The target, a helix-turn-helix DNA binding protein, had this sequence: MPEKRPPEYTEGLGELIRAHRNYIGLSSHSMAFKLGMKPKSFSDIEIGRSACPPGLIDSILGVIEEFDRDVEKVIDVAKDSQASEDNPFEMPVRDDPRADWQRAVIGRAAVDSGLILPILVGDRQPRRS

The starting design, a 71-residue minibinder, had this sequence: SFDFEEFEREMRREFAPALKSEISQMLFEFLMQRLRNAIEELGPGEDEKLQAMIERARRSLESIVERARRQ

The site combined a helical surface with a neighboring strand. One target helix presented hydrophobic V74 and V77 among charged D70, E72, K73, D76 and D80. A loop led from there to the strand running from F89 to P92, and another helix contributed Q102, V105 and I106. The binder laid its second helix across the mostly hydrophobic middle of this site and its third helix along the charged edge.

All structures and binding outcomes described here came from computation, and none was measured. Each mutant was built on the best design so far, called the baseline, and ranked against it.

## Mutant 1: R67Y

Binder R67, in the third helix, lay against target E72 and K73 and formed salt bridges with E72 and D76. Replacing it with tyrosine was predicted to be harmful, so the starting design remained the baseline. Y67 touched only target K73. The likely cost was that this long, rigid ring lost contact with the acidic residues altogether.

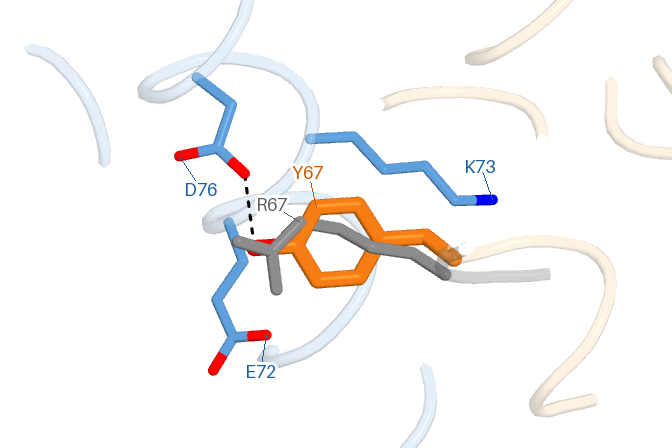
R67Y beside target E72, K73 and D76, with the old side chain in gray, the new one in orange and target residues in blue. Each close-up shows one of several predicted models, with close polar atoms joined by dashes; only those that persist from model to model count as bonds in the text.

## Mutant 2: R56N

Earlier in the third helix, binder R56 rested on target D80 and Q82. A change to the shorter, uncharged asparagine was predicted to be harmless but brought no gain, and the baseline stood. N56 made no lasting contact with the target, which suggested that the arginine's packing had contributed little.

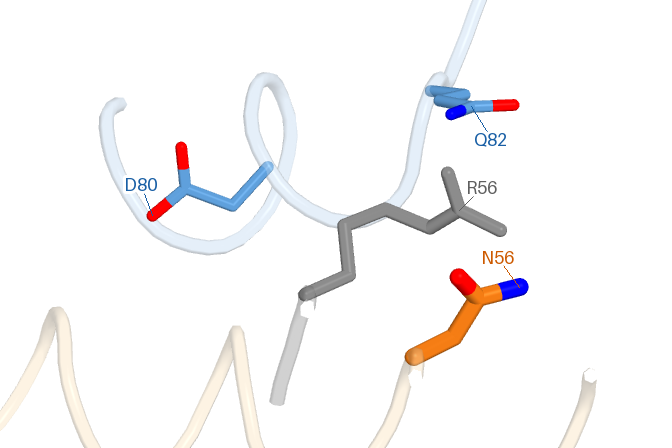
R56N with target D80 and Q82.

## Mutant 3: Q71Y

The binder's last residue, Q71, lay just beyond the third helix and touched target R69. Tyrosine here was predicted to be neutral and was not kept. Y71 only grazed target R69. Chain ends are often mobile, which may be why this contact mattered little.

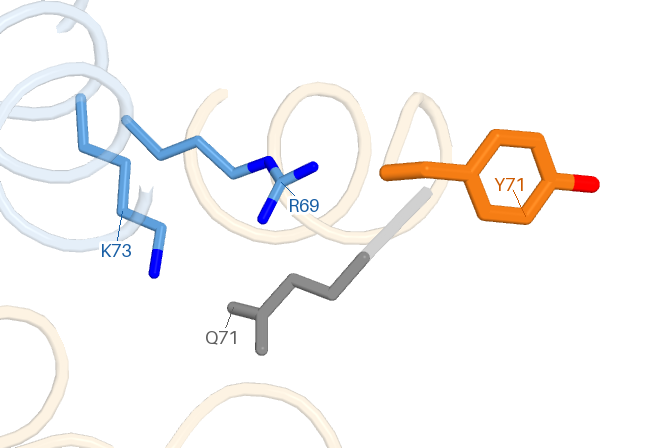
Q71Y near target R69 and K73.

## Mutant 4: E22L

Binder E22, in the second helix, packed against target Q102 and hydrogen-bonded to it. The mutation to leucine was predicted to be harmful and was dropped. L22 still touched target Q102, but its hydrocarbon side chain could not form the hydrogen bond. The target's amide probably favored a polar partner.

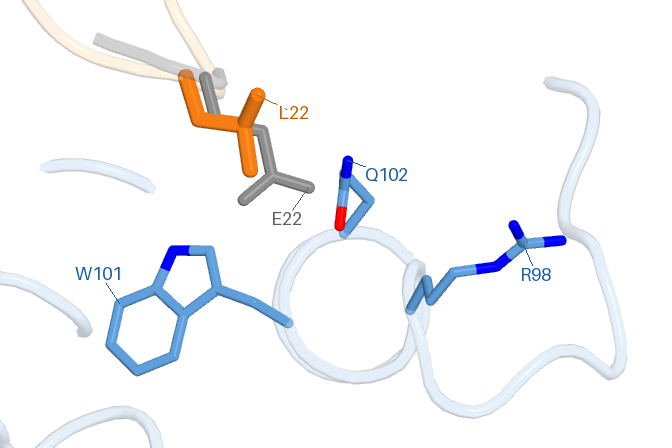
E22L with target R98, W101 and Q102.

## Mutant 5: S63A

In the third helix, binder S63 brushed target D76 and D80. Removing its hydroxyl by mutation to alanine was predicted to be harmless, and the baseline stayed as it was. A63 had no persistent target contact, so the serine's light touch had apparently been worth little in this design.

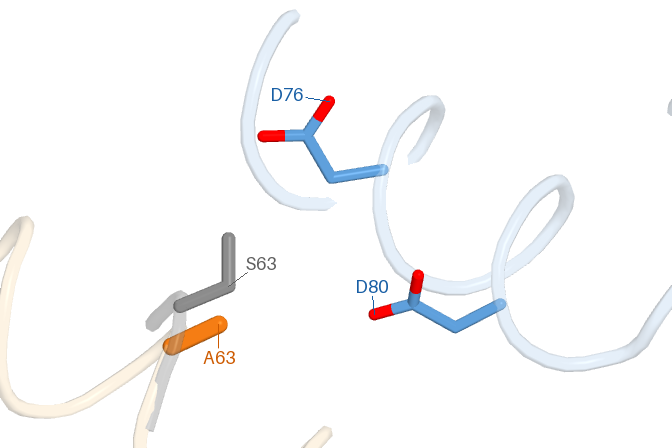
S63A beside target D76 and D80.

## Mutant 6: R56Q

This mutant put glutamine in place of binder R56, which lay against target D80 and Q82. The predicted effect was neutral, and arginine stayed. Q56 formed a hydrogen bond to the backbone of target D80. At the edge of an interface, such a bond may do little more than replace one made with water.

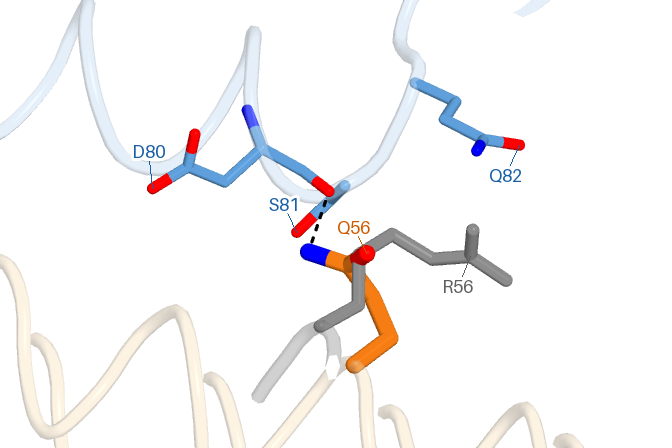
R56Q with target D80, S81 and Q82.

## Mutant 7: L27V, R34Y and S60R

In the binder's second helix, L27 sat on target K73, V74 and V77, and R34 leaned on target F89. In the third helix, binder S60 just reached target D80. Changing them to valine, tyrosine and arginine, respectively, was predicted to be very harmful, and none of the mutations was kept.

The mutant could not be placed on the target with confidence, so its contacts were unknown. Valine may have underfilled the hydrophobic center, or the tyrosine or arginine may have fitted poorly, but the blame could not be assigned to any one mutation.

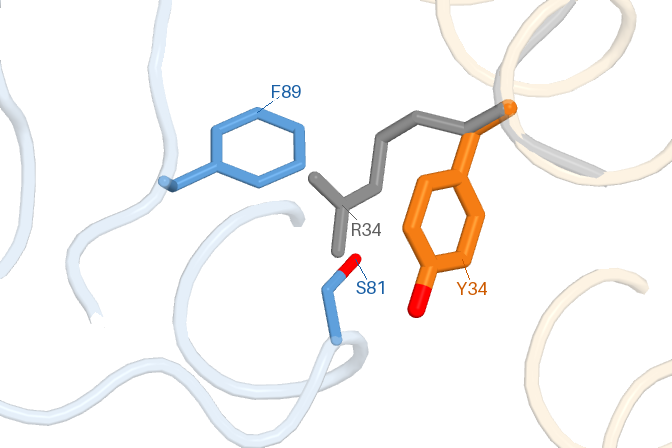
R34Y near target S81 and F89, with the mutant laid onto the baseline's pose.

## Mutant 8: L31I

Binder L31, in the second helix, packed against target V77. Its isomer isoleucine was predicted to be harmless, though it did not displace the baseline. I31 kept the contact with target V77, suggesting that the position tolerated different branching when size and hydrophobicity were preserved.

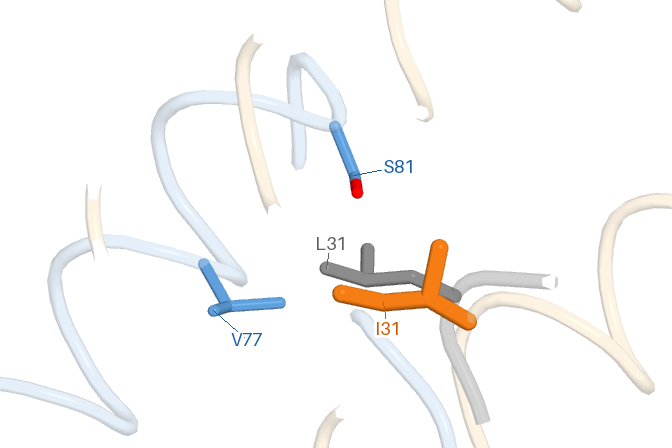
L31I with target V77 and S81.

## Mutant 9: R67H

Histidine was next tried in place of binder R67, which packed against target E72 and K73 and was salt-bridged to E72 and D76. The mutation was predicted to be helpful, and this mutant became the baseline.

H67 formed no salt bridges but nestled against target E72, K73 and D76, whereas tyrosine had reached only K73. Elsewhere, binder R56 gained a hydrogen bond to target Q82 and binder S60 gained one to target S81, while binder I64 eased away from target V77. The compact ring may have let the third helix settle differently while staying in touch with the acidic patch.

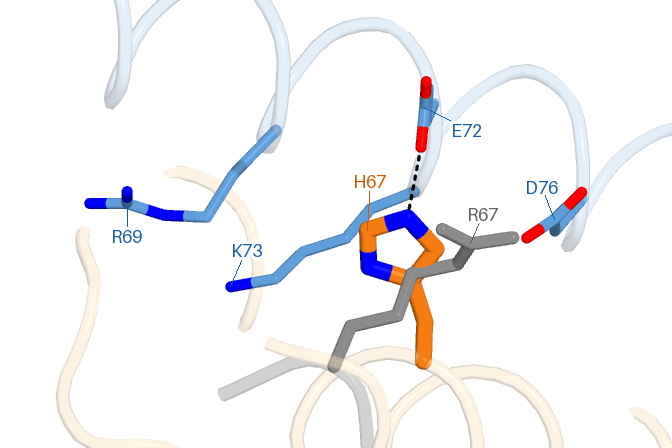
R67H among target R69, E72, K73 and D76.

## Mutant 10: R56A

In the new baseline, binder R56 both touched target Q82 and hydrogen-bonded to it. Cutting it back to alanine was predicted to make little difference, and the mutation was not adopted. A56 had no stable contact with the target. Together with the asparagine and glutamine results, this implied that the interface depended little on this side chain.

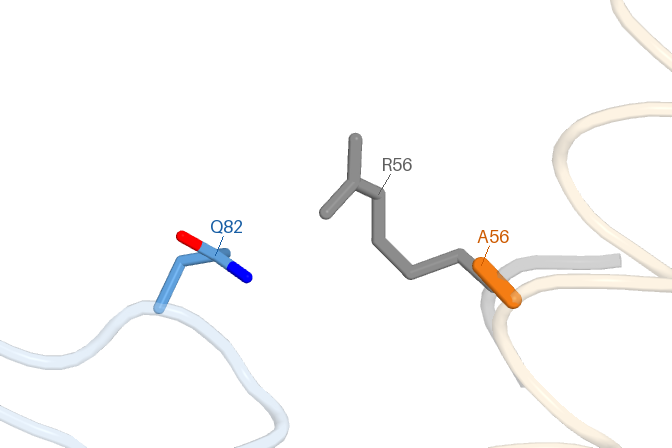
R56A beside target Q82.

## Mutant 11: L31H

Binder L31, still resting on target V77, was changed to histidine. The prediction was that this was severely harmful, and leucine stayed. No reliable model of the complex emerged, so there were no new contacts to inspect. Since isoleucine had been tolerated, a plausible reason was the cost of burying a polar ring against a hydrophobic patch.

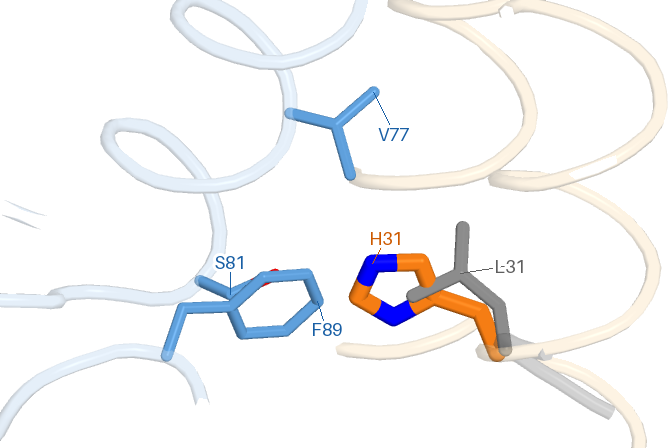
L31H near target V77, S81 and F89, with the mutant superimposed on the baseline's pose.

## Mutant 12: S60G

Binder S60 was hydrogen-bonded to target S81, and glycine removed its side chain entirely. This was predicted to be very helpful, and S60G joined R67H in the baseline.

G60 only skimmed target V77, D80 and S81. The gains appeared in the binder's second helix, where F30 reached target I106 and R34 formed hydrogen bonds to the backbone of target N87 and P88. Glycine usually destabilizes a helix, but here the room it freed may have let the whole binder seat more closely.

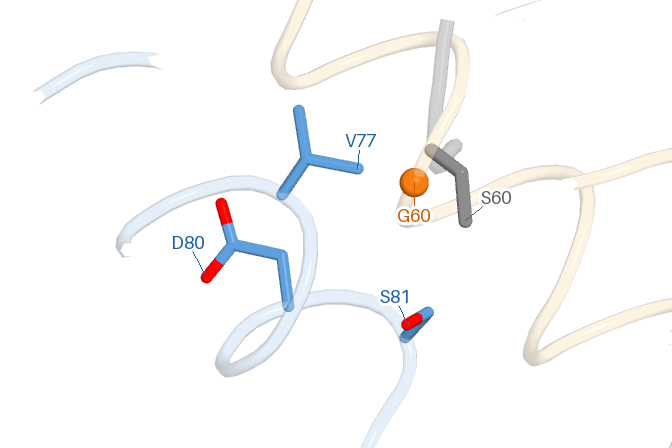
S60G with target V77, D80 and S81.

## Mutant 13: L31F, R56L and I64T

Binder L31 now packed against target V77 and F89, binder R56 lay on target S81 and Q82, and binder I64, in the third helix, grazed target V77. The combination of phenylalanine, leucine and threonine at these positions was predicted to be harmful, leaving the baseline unchanged.

F31 touched target V77, S81 and F89, L56 made no lasting contact, and T64 still only grazed target V77. Binder E22 gained packing with target W101, and binder H67 a hydrogen bond to target D80. However, binder S24 lost its hydrogen bond to target K73, and binder L27 and F30 lost their packing with target V74 and I106, respectively. The larger ring may have pried the second helix out of position, although its effect was not isolated.

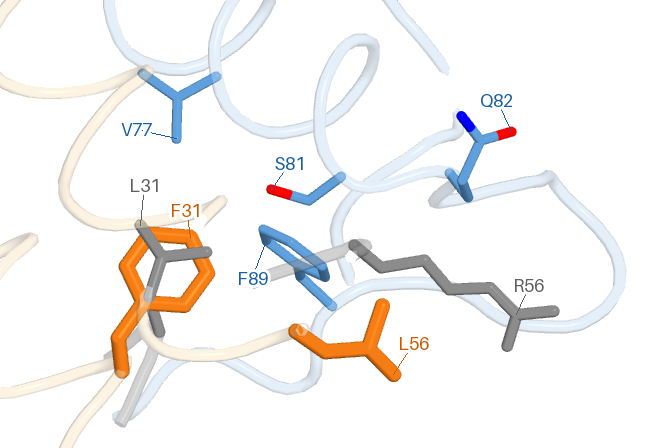
L31F and R56L with target V77, S81, Q82 and F89.

## Mutant 14: M11L

Binder M11 sat in the first helix and had no regular contact with the target. Leucine in its place was predicted to be strongly harmful and was discarded.

L11 made no such contact either. Binder E22 picked up target W101, but binder F30 lost target I106, and binder R34 lost its hydrogen bonds to the backbone of target N87 and P88. Contacts at the mutated position did not explain the result. Altered packing within the binder may have shifted the second helix.

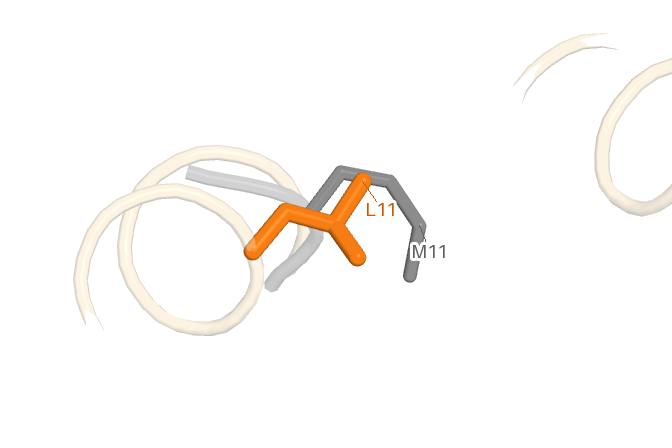
M11L, with no target residue close enough to be drawn.

## Mutant 15: F30Y

Binder F30, in the second helix, lay across target F89, M91, P92 and I106. Adding a hydroxyl to make tyrosine was predicted to be very harmful, so the baseline held.

Y30 packed along target F89, E90, M91 and P92 and hydrogen-bonded to the backbone of E90, while binder M26 gained contact with target M91. Yet the ring left target I106, and binder R34 again lost its bonds to the backbone of target N87 and P88. Accommodating the longer side chain probably cost more than the new bond returned.

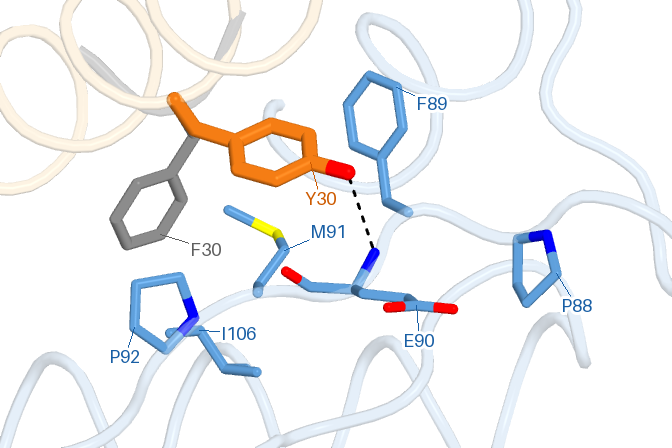
F30Y with target P88, F89, E90, M91, P92 and I106.

## Mutant 16: F30A, M53A and R59A

Three binder residues became alanine. F30 had covered target F89, M91, P92 and I106. In the third helix, M53 had no persistent target contact, and R59 brushed target D80 and Q82. Together the mutations were predicted to be helpful, and all three entered the baseline.

A30 touched only target F89, A53 stayed clear of the target, and A59 grazed target D80. Binder L27 extended its packing to target F89 and M91, and binder R34 reached target A83, while binder I23 lost target D70. Removing the ring may have let the target's strand approach L27, but no single mutation could be credited.

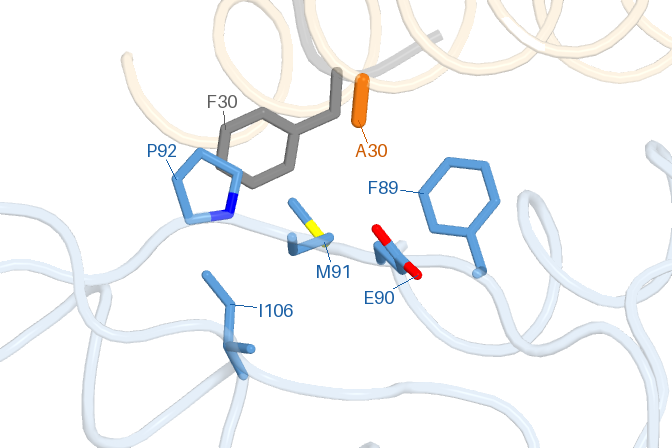
F30A with target F89, E90, M91, P92 and I106.

## Mutant 17: S63R

By now binder S63 packed against target V77 and D80 and hydrogen-bonded to D80. Arginine here was predicted to be harmless but no real improvement, and serine was retained. R63 lay on target D76, V77 and D80 and formed salt bridges with D76 and D80, while binder A59 settled against target D80. The cost of desolvating the charges and ordering a flexible side chain may have offset these gains.

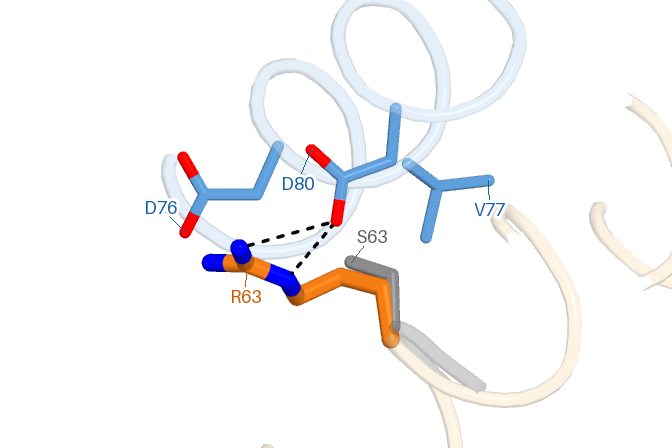
S63R beside target D76, V77 and D80.

## The resulting design

The best design overall was mutant 16, which carried F30A, M53A, R59A, S60G and R67H. It was predicted to bind far better than the start, and its interface was modelled with confidence.

Its sequence was: SFDFEEFEREMRREFAPALKSEISQMLFEALMQRLRNAIEELGPGEDEKLQAAIERARAGLESIVEHARRQ

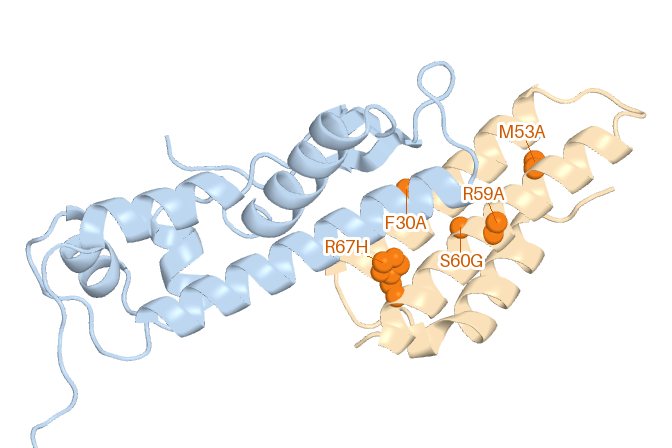
The whole final complex, with the target in pale blue, the binder in pale orange and the side chains that differ from the start as orange spheres.

## What the target favored

The predictions favored an aliphatic center on the binder's second helix, with I23 on target Q102 and V105, L27 on target K73, V74, V77, F89 and M91, and L31 on target V77 and F89. Leucine or isoleucine suited position 31. Polar binder residues flanked this center: E22 beside target Q102, S24 bonded to target K73, and R34 bonded to the backbone of target N87 and P88.

Elsewhere they favored compact binder side chains: glycine at 60, histidine at 67 against target E72, K73 and D76, and alanine at 30, at least alongside alanines at 53 and 59. Binder S63 and R70 met target D80 and E72 along the acidic edge, although positions 56, 63 and 71 tolerated every single mutation tried.

The predictions disfavored tyrosine at binder positions 30 and 67, histidine at 31, leucine at 22, and leucine at 11, even though that residue lay outside the interface. Overall, they favored side chains that appeared to let both helices seat well over those that merely added a hydrogen bond or salt bridge.